# Mutating a nanobody against a Hyphomicrobiales helix-turn-helix protein

The target is a helix-turn-helix protein from Hyphomicrobiales, possibly a single domain of it: MTTAAQLAQWRDKAGVTPVQMAAAMGISPAIYADLEAGTLPIEPIHGVAAKWALLRIAVETHDGEIAAMDTELLQLVLAASRLIGRLGDTCG

The starting nanobody, numbered sequentially along the chain: DVQLQASGGGSVQAGGSLRLSCVASQNIFSFYNMGWYRQVPGSQRERVALITRRSIYYAGSVEGRFTISRDNAKNSIYLQMNNLKPEDSAVYYCRANDGNYYWGQGTQVTVSS

A model of the two together, with the target as the first chain:
């Protein structure tokens, strides 16, 4: 379960602002601010959006350590990458 | 228009030390964070150290050897690099983030064995 503290820690270590994190999550800065402050409950969809945001930021800034902050995300990315590589083999 | 000027690179023997400096053209209070990155030719740029309003983060390969610091009066951040190794040889860049990313010009660090 993603918490407000986890969101804050991820954003801080990723080196982004609340506006940048909100944009990467696909939500408004006002909503993000309330999630991080704990004044709006964090739902499962927000946790998914946050992990998506970490991946987007890692790619955009060329900093793979950002995507490695969450073990589940990292393992999913590695597994997906191997499977996608098979598509290139069969199509090409 | 934010400008960052990195300096302090040079050549040193393994085990030596260097101190990098990055001076911003504006008050660094306005930045959410600043950091040092390095790049070896043919590789992607990697983060070495990040200083935020809340904390300091280091790459595992430099932890215990490098120290990032901030001097708000001089609008500067520094990277003290101790016990340098040949694998630390790279072009070092500073970066600032105020909602936009700003990169300094690189400064070359060369560590000979």
């Amino acid at each position: 379960m993603t918490t407000a503290a986890q969101l804050a820690q991820w954003r801080d270590k990723a080196g982004v602002t609340p506006v940048q994190m909100a944009a990467a999550m696909g939500i408004s800065p006002a909503i993000y601010a309330d999630l991080e402050a704990g004044t709006l409950p964090i739902e499962p969809i927000h946790g998914v959006a946050a992990k998506w945001a970490l991946l987007r930021i890692a790619v955009e800034t060329h900093d793979g350590e950002i995507a490695a902050m969450d073990t589940e995300l990292l393992q999913l990315v590695l597994a997906a990458s191997r499977l996608i590589g098979r598509l290139g083999d069969t199509c090409g | 228009d934010v400008q960052l000027q990195a300096s302090g690179g040079g050549s040193v023997q393994a085990g030596g030390s260097l101190r990098l400096s990055c001076v911003a053209s504006q008050n660094i209070f306005s930045f959410y964070n600043m950091g040092w990155y390095r790049q070896v030719p043919g590789s992607q740029r990697e983060r070495v150290a990040l200083i935020t309003r809340r904390s300091i983060y280091y790459a595992g390969s430099v932890e215990g050897r490098f120290t990032i610091s901030r001097d708000n009066a001089k609008n500067s951040i520094y990277l003290q690099m101790n016990n340098l190794k040949p694998e630390d040889s790279a072009v070092y860049y500073c970066r600032a983030n105020d909602g936009n990313y700003y990169w300094g010009q690189g400064t070359q660090v060369t560590v000979s064995s």

All structures and binding effects here, however plausible, are computed predictions rather than measurements.

## Mutant 1: Tyr57 to Ile

The starting nanobody is the template, the best design so far, on which each mutation is made. Its Tyr57, in CDR2, hydrogen-bonds to target Asp12 and packs against both Asp12 and Lys13, which lie in a helix. The mutation is Tyr57 to Ile.

Predicted affinity falls, and the mutant has no reliable bound structure. Isoleucine has neither a hydrogen-bond donor nor a flat ring, so it probably replaces neither of tyrosine's roles.

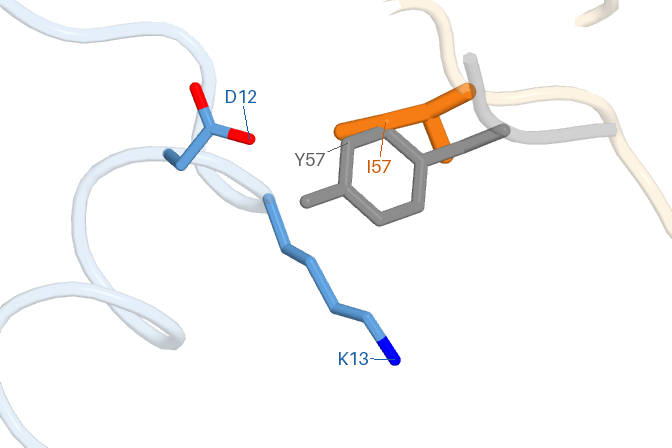
Tyr57 to Ile beside target Asp12 and Lys13, with the old side chain in gray, the new one in orange and target residues in blue. Throughout, dashed lines are the polar contacts of just the one model drawn; the text follows the consensus of the predictions, so the two can differ.

## Mutant 2: Arg54 to Trp

Binder Arg54, also in CDR2, rests against target Asp12 but lies near the like charge of target Arg11. Changing it to Trp removes the binder's charge at this spot.

The mutation is predicted to be harmful, leaving the nanobody's placement uncertain. Any relief of repulsion may be outweighed by the loss of a flexible, positive side chain beside the acidic Asp12.

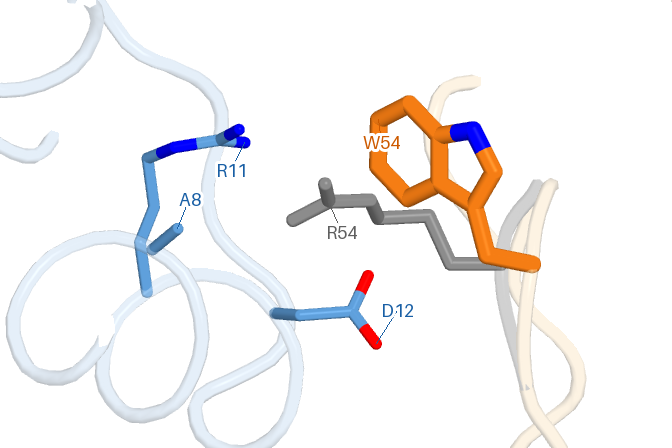
Arg54 to Trp, laid onto the template's pose, with target Ala8, Arg11 and Asp12.

## Mutant 3: Tyr101 to Arg

In CDR3, Tyr101 packs against target Thr61, in a helix much later in the sequence. Here it becomes Arg.

This mutant ranks lower, and no dependable complex emerges. A long, charged chain is likely a poor substitute for a broad aromatic face.

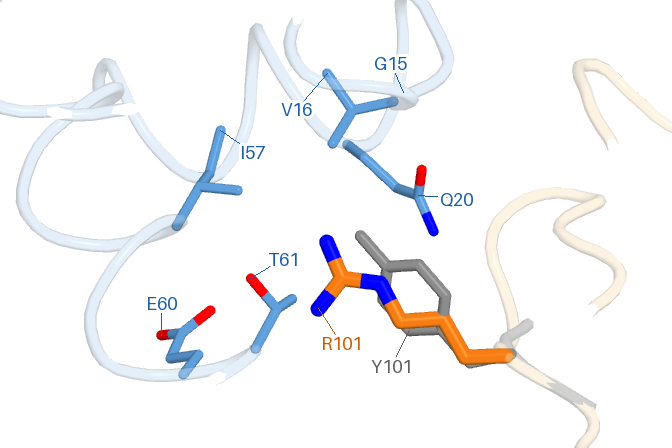
Tyr101 to Arg, overlaid on the template's pose, near target Gly15, Val16, Gln20 and Thr61.

## Mutant 4: Thr52 to Ile

Thr52 of CDR2 touches target Asp12 and hydrogen-bonds to it. Thr52 to Ile keeps the branched shape but swaps the hydroxyl for hydrocarbon.

Computed binding goes down, with no clear docking arrangement. The likely cost is twofold: a hydrogen bond disappears, and a larger nonpolar group sits next to a carboxylate that needs polar partners.

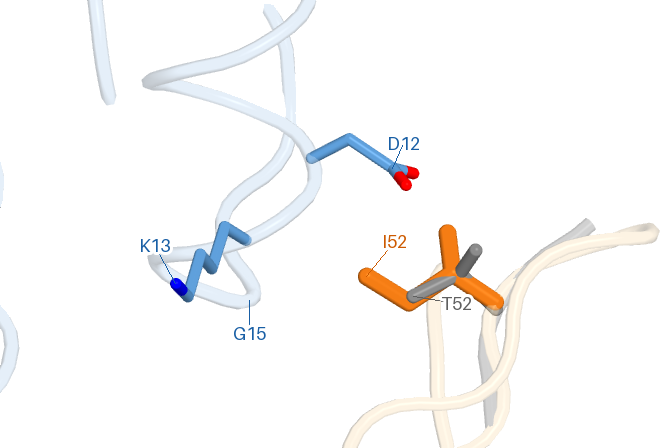
Thr52 to Ile, superposed on the template's pose, with target Asp12, Lys13 and Gly15.

## Mutant 5: Tyr57 to Gly

Tyr57 to Gly removes the whole side chain that bonds to target Asp12 and lies against Lys13.

The change is predicted to weaken binding, and the modelled complex is unreliable. Since both Ile and Gly fall short, the difficulty is probably the loss of what tyrosine supplies, beyond any awkwardness in isoleucine's shape.

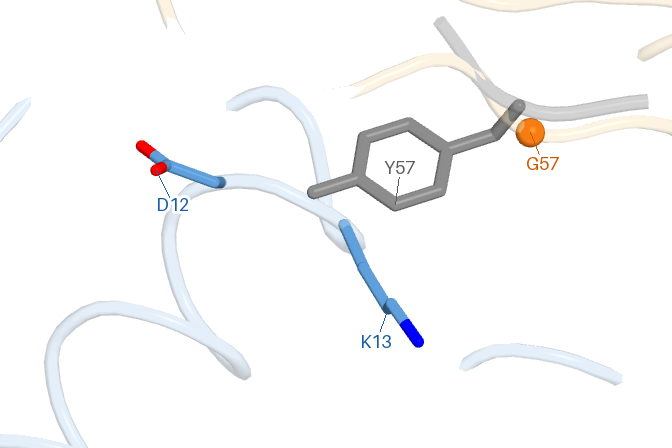
Tyr57 to Gly, with target Asp12 and Lys13.

## Mutant 6: Tyr57 to His

The same tyrosine, with its hydrogen bond to target Asp12 and its packing on Asp12 and Lys13, now becomes His, a smaller polar ring.

The mutation is predicted to be harmless, ranking about level with the template, which keeps Tyr57. His57 retains the hydrogen bond to Asp12 and the packing against Lys13. It no longer packs against Asp12, but binder Ser55 gains a hydrogen bond to that residue. A ring that can donate a hydrogen bond seems to be what this position needs.

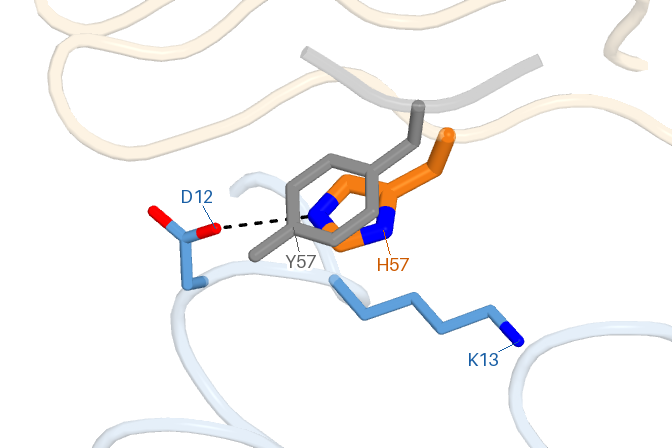
Tyr57 to His next to target Asp12 and Lys13.

## Mutant 7: Asn33 to Pro

Asn33, in CDR1, lies against Gly15 in a target loop and hydrogen-bonds to its backbone. It is replaced by Pro.

Predicted affinity falls, and the mutant cannot be placed with confidence. Glycine leaves its backbone accessible to polar partners, but proline has no donor to offer. Its ring may also distort the CDR1 backbone.

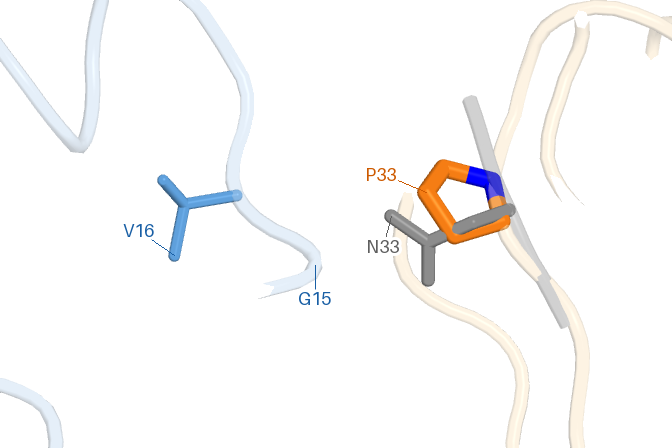
Asn33 to Pro, laid onto the template's pose, with target Gly15 and Val16.

## Mutant 8: Tyr101 to His

Tyr101 to His puts a smaller ring in place of the one that packs against target Thr61.

The mutant ranks lower and lacks a trustworthy binding mode. A substitution tolerated at binder position 57 therefore does not transfer to 101, perhaps because the ring's size and hydrophobic surface matter more here.

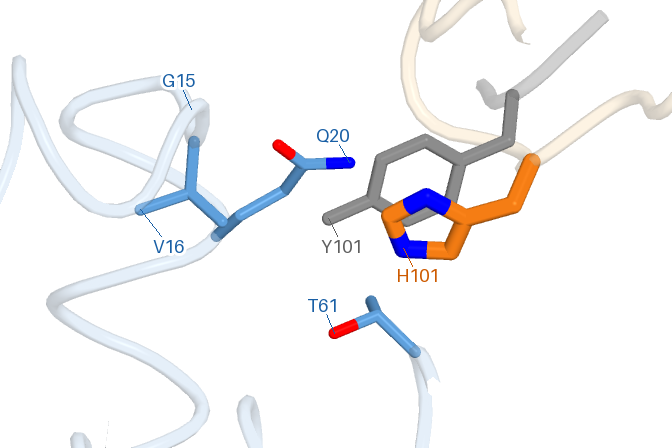
Tyr101 to His among target Gly15, Val16, Gln20 and Thr61.

## Mutant 9: Thr52 to Ser

Binder Thr52 both packs against target Asp12 and hydrogen-bonds to it. Thr52 to Ser keeps the hydroxyl and removes the methyl group.

Computed binding goes up, and this mutant becomes the template. Ser52 keeps the hydrogen bond while giving up the packing. Together with the Ile result, this suggests that the hydroxyl is the useful part, and that it approaches Asp12 more easily without hydrocarbon beside it.

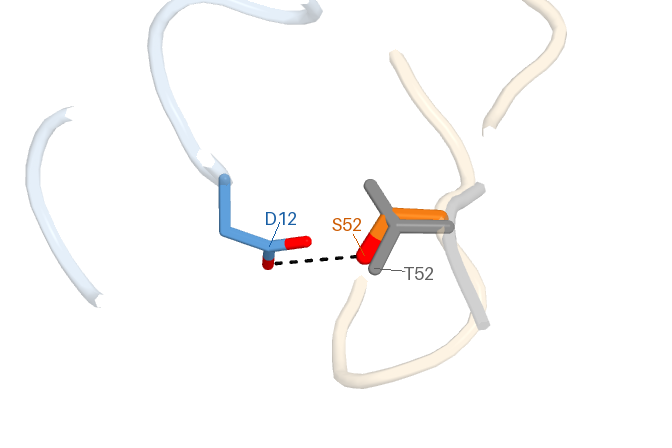
Thr52 to Ser, with target Asp12.

## Mutant 10: Tyr57 to Arg

On the Ser52 template, Tyr57 still bonds to target Asp12 and packs against Asp12 and Lys13. It is changed to Arg, which could in principle form a salt bridge with the aspartate.

Predicted affinity falls sharply, and no convincing complex forms. Arginine would bring a positive charge close to Lys13 and lacks the aromatic ring shared by Tyr and His. Being a hydrogen-bond donor is apparently not enough.

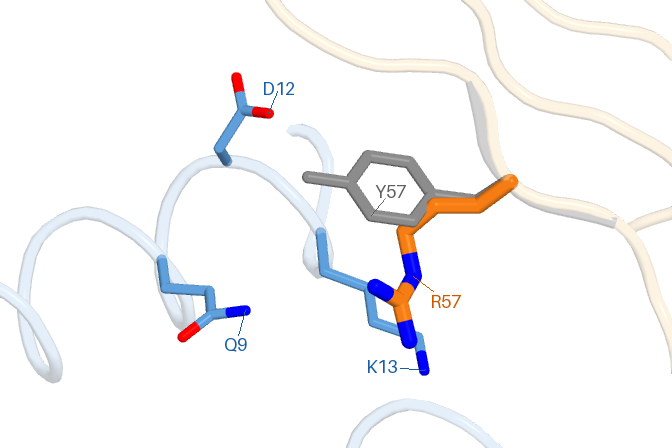
Tyr57 to Arg, overlaid on the template's pose, with target Gln9, Asp12 and Lys13.

## Mutant 11: Tyr32 to Trp

Tyr32 of CDR1 packs against target Thr17 and Pro18, where the loop runs into the next helix. The mutation enlarges it to Trp.

This is predicted to be helpful, and Trp32 joins Ser52 in the template. The new ring touches the same residues, while a backbone hydrogen bond from binder Gly60 to target Glu65 is lost elsewhere. The contacts alone do not explain the gain, though proline stacks well against aromatic faces and the broader indole may cover it better.

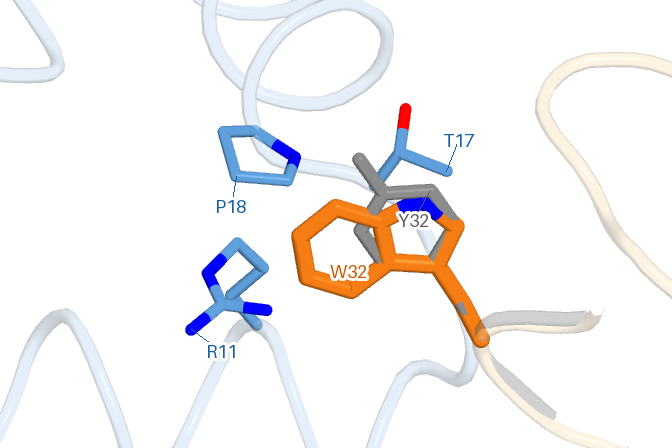
Tyr32 to Trp near target Arg11, Thr17 and Pro18.

## Mutant 12: Tyr58 to Trp

Binder Tyr58, in CDR2, makes no lasting contact with the target. It too is enlarged to Trp.

Computed binding goes down steeply, and the bound arrangement becomes uncertain. Target contacts cannot account for this. One possibility is that Tyr58 supports the local fold that positions its neighbor Tyr57.

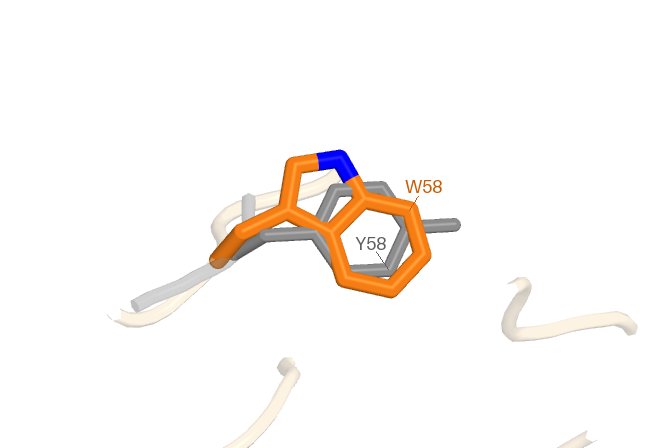
Tyr58 to Trp, laid onto the template's pose, with no target residue close enough to be drawn.

## Mutant 13: Leu50 to Tyr

Leu50 of CDR2 only grazes target Asp12, Lys13 and Gly15. Leu50 to Tyr adds bulk and a hydroxyl.

The mutant ranks far lower, with no well-defined position on the target. Light contact need not mean spare room: a rigid ring may crowd the end of the target helix and hold nearby binder residues away from their partners.

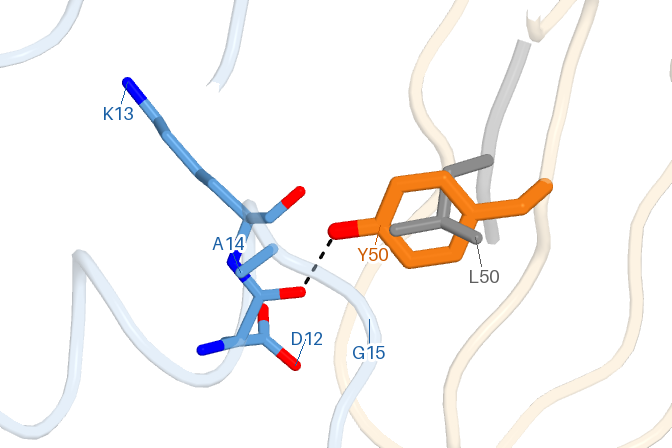
Leu50 to Tyr, with target Asp12, Lys13, Ala14 and Gly15.

## Mutant 14: Leu50 to Phe

Leu50 to Phe places a ring without a hydroxyl at the same lightly touching position, beside target Asp12, Lys13 and Gly15.

The change is predicted to weaken binding greatly, again without a credible complex. Because Phe and Tyr both fare badly, the ring's bulk or shape is a likelier cause than the hydroxyl.

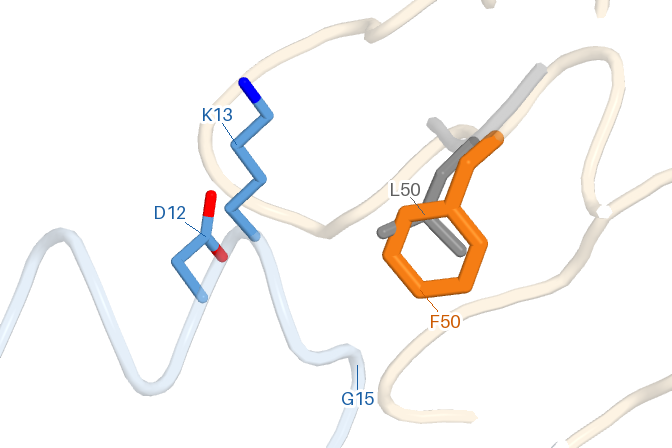
Leu50 to Phe beside target Asp12, Lys13 and Gly15.

## Mutant 15: Asn97 to Pro

In CDR3, Asn97 hydrogen-bonds to the backbone of target Gly15 and to Gln20, linking the target's loop and the following helix. It becomes Pro.

Predicted affinity falls a long way, and the docking is unresolved. Proline cannot reproduce the amide's hydrogen bonds and may reshape CDR3, so lost contacts and altered backbone could both contribute.

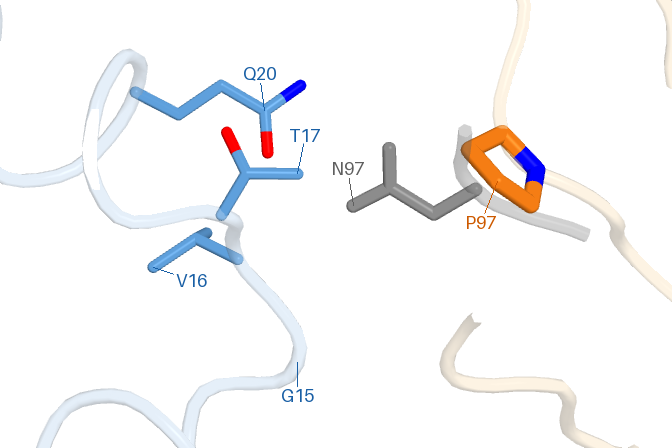
Asn97 to Pro, superposed on the template's pose, with target Gly15, Val16, Thr17 and Gln20.

## Mutant 16: Tyr101 to Asn

In the current template, Tyr101 only brushes target Gly15, Val16, Gln20 and Thr61. The mutation shrinks it to the polar Asn.

This is predicted to be very harmful, and the nanobody finds no reliable placement. Such faint contacts do not explain so large an effect. The tyrosine may help to shape CDR3 or shelter nearby hydrogen bonds from water.

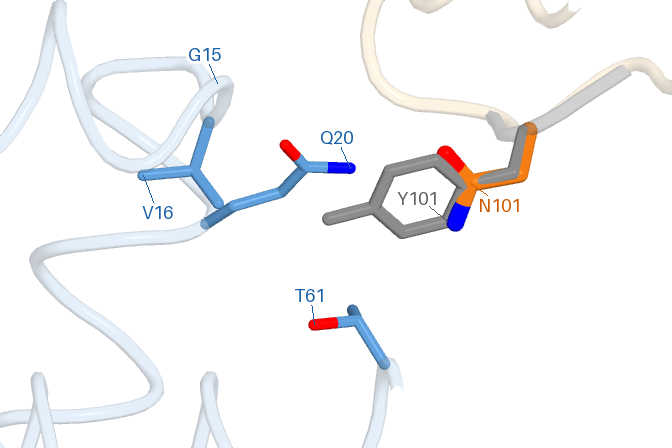
Tyr101 to Asn, laid onto the template's pose, near target Gly15, Val16, Gln20 and Thr61.

## Mutant 17: Tyr101 to His

Tyr101 to His returns, now with Trp32 and Ser52 present and the tyrosine in only light contact with target Gly15, Val16, Gln20 and Thr61.

Computed binding goes down markedly, and the complex is again doubtful. His ranks lower on both templates. With the Arg and Asn results, this suggests a need for a large, relatively hydrophobic ring.

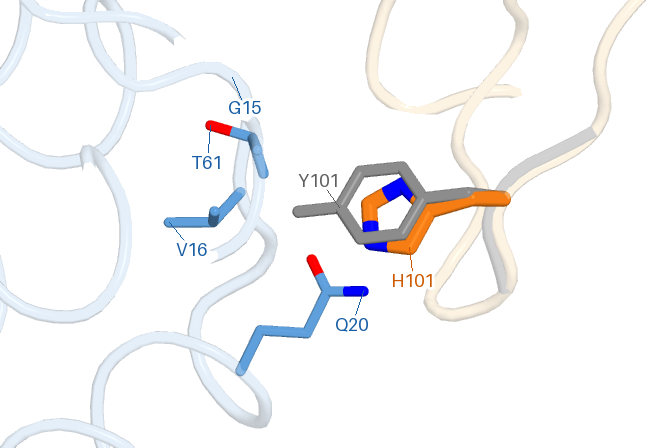
Tyr101 to His, overlaid on the current template's pose, with target Gly15, Val16, Gln20 and Thr61.

## Mutant 18: Gly99 to Asp

Gly99 of CDR3 hydrogen-bonds to target Gln20 through its backbone. Gly99 to Asp adds a short acidic side chain.

Predicted affinity rises, and the mutation is kept. Asp99 preserves the backbone bond, hydrogen-bonds to target Thr17 and packs against Thr17 and Val19. Elsewhere, binder Leu50 now packs against Gly15, while binder Arg47 loses its packing on target Asp63 but keeps their salt bridge. The gain probably comes from adding a polar partner for Thr17 without disturbing the bond to Gln20.

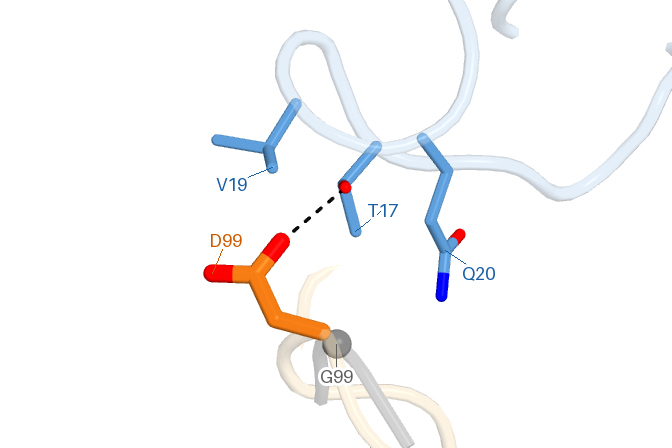
Gly99 to Asp, with target Thr17, Val19 and Gln20.

## The design with Tyr32 to Trp, Thr52 to Ser and Gly99 to Asp

The best design carries these three mutations and ranks far higher than the starting nanobody, although its predicted interface is only moderately confident.

Its sequence is: DVQLQASGGGSVQAGGSLRLSCVASQNIFSFWNMGWYRQVPGSQRERVALISRRSIYYAGSVEGRFTISRDNAKNSIYLQMNNLKPEDSAVYYCRANDDNYYWGQGTQVTVSS

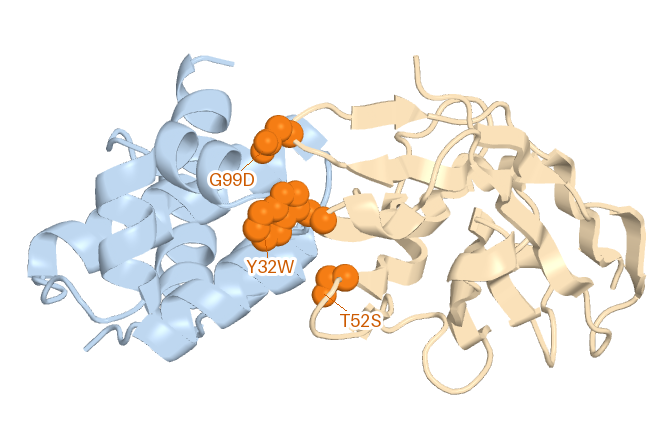
The whole final complex, with the target in pale blue, the binder in pale orange and the side chains that differ from the start as orange spheres.

## What the predictions favor against this target

The modelled interface centers on the target's stretch from Asp12 to Gln20. Around Asp12 and Lys13, the predictions favor a small hydroxyl at binder position 52 and a hydrogen-bonding ring, Tyr or His, at 57. Arg is preferred to Trp at 54, despite the nearby target Arg11.

The backbone of target Gly15 takes hydrogen bonds from binder Asn33, Arg95 and Asn97, with Leu50 packed alongside. Target Thr17 and Pro18 suit a broad aromatic at 32, while Asp at 99 engages Thr17, Val19 and Gln20. Tyr remains the preferred residue at 101, where it finally packs against Gln20. The framework also takes part, though no mutant tests it: Arg47 bonds to the backbone of target Lys13 and pairs with Asp63, and Gln44 packs against target His62.

The predictions disfavor Ile at 52, Ile, Gly or Arg at 57, proline in place of Asn33 or Asn97, aromatic rings at 50, Trp at 58, and Arg, His or Asn at 101. They favor keeping the hydrogen bonds to Asp12, Gly15 and Gln20 intact and adding contact around Thr17 and Pro18.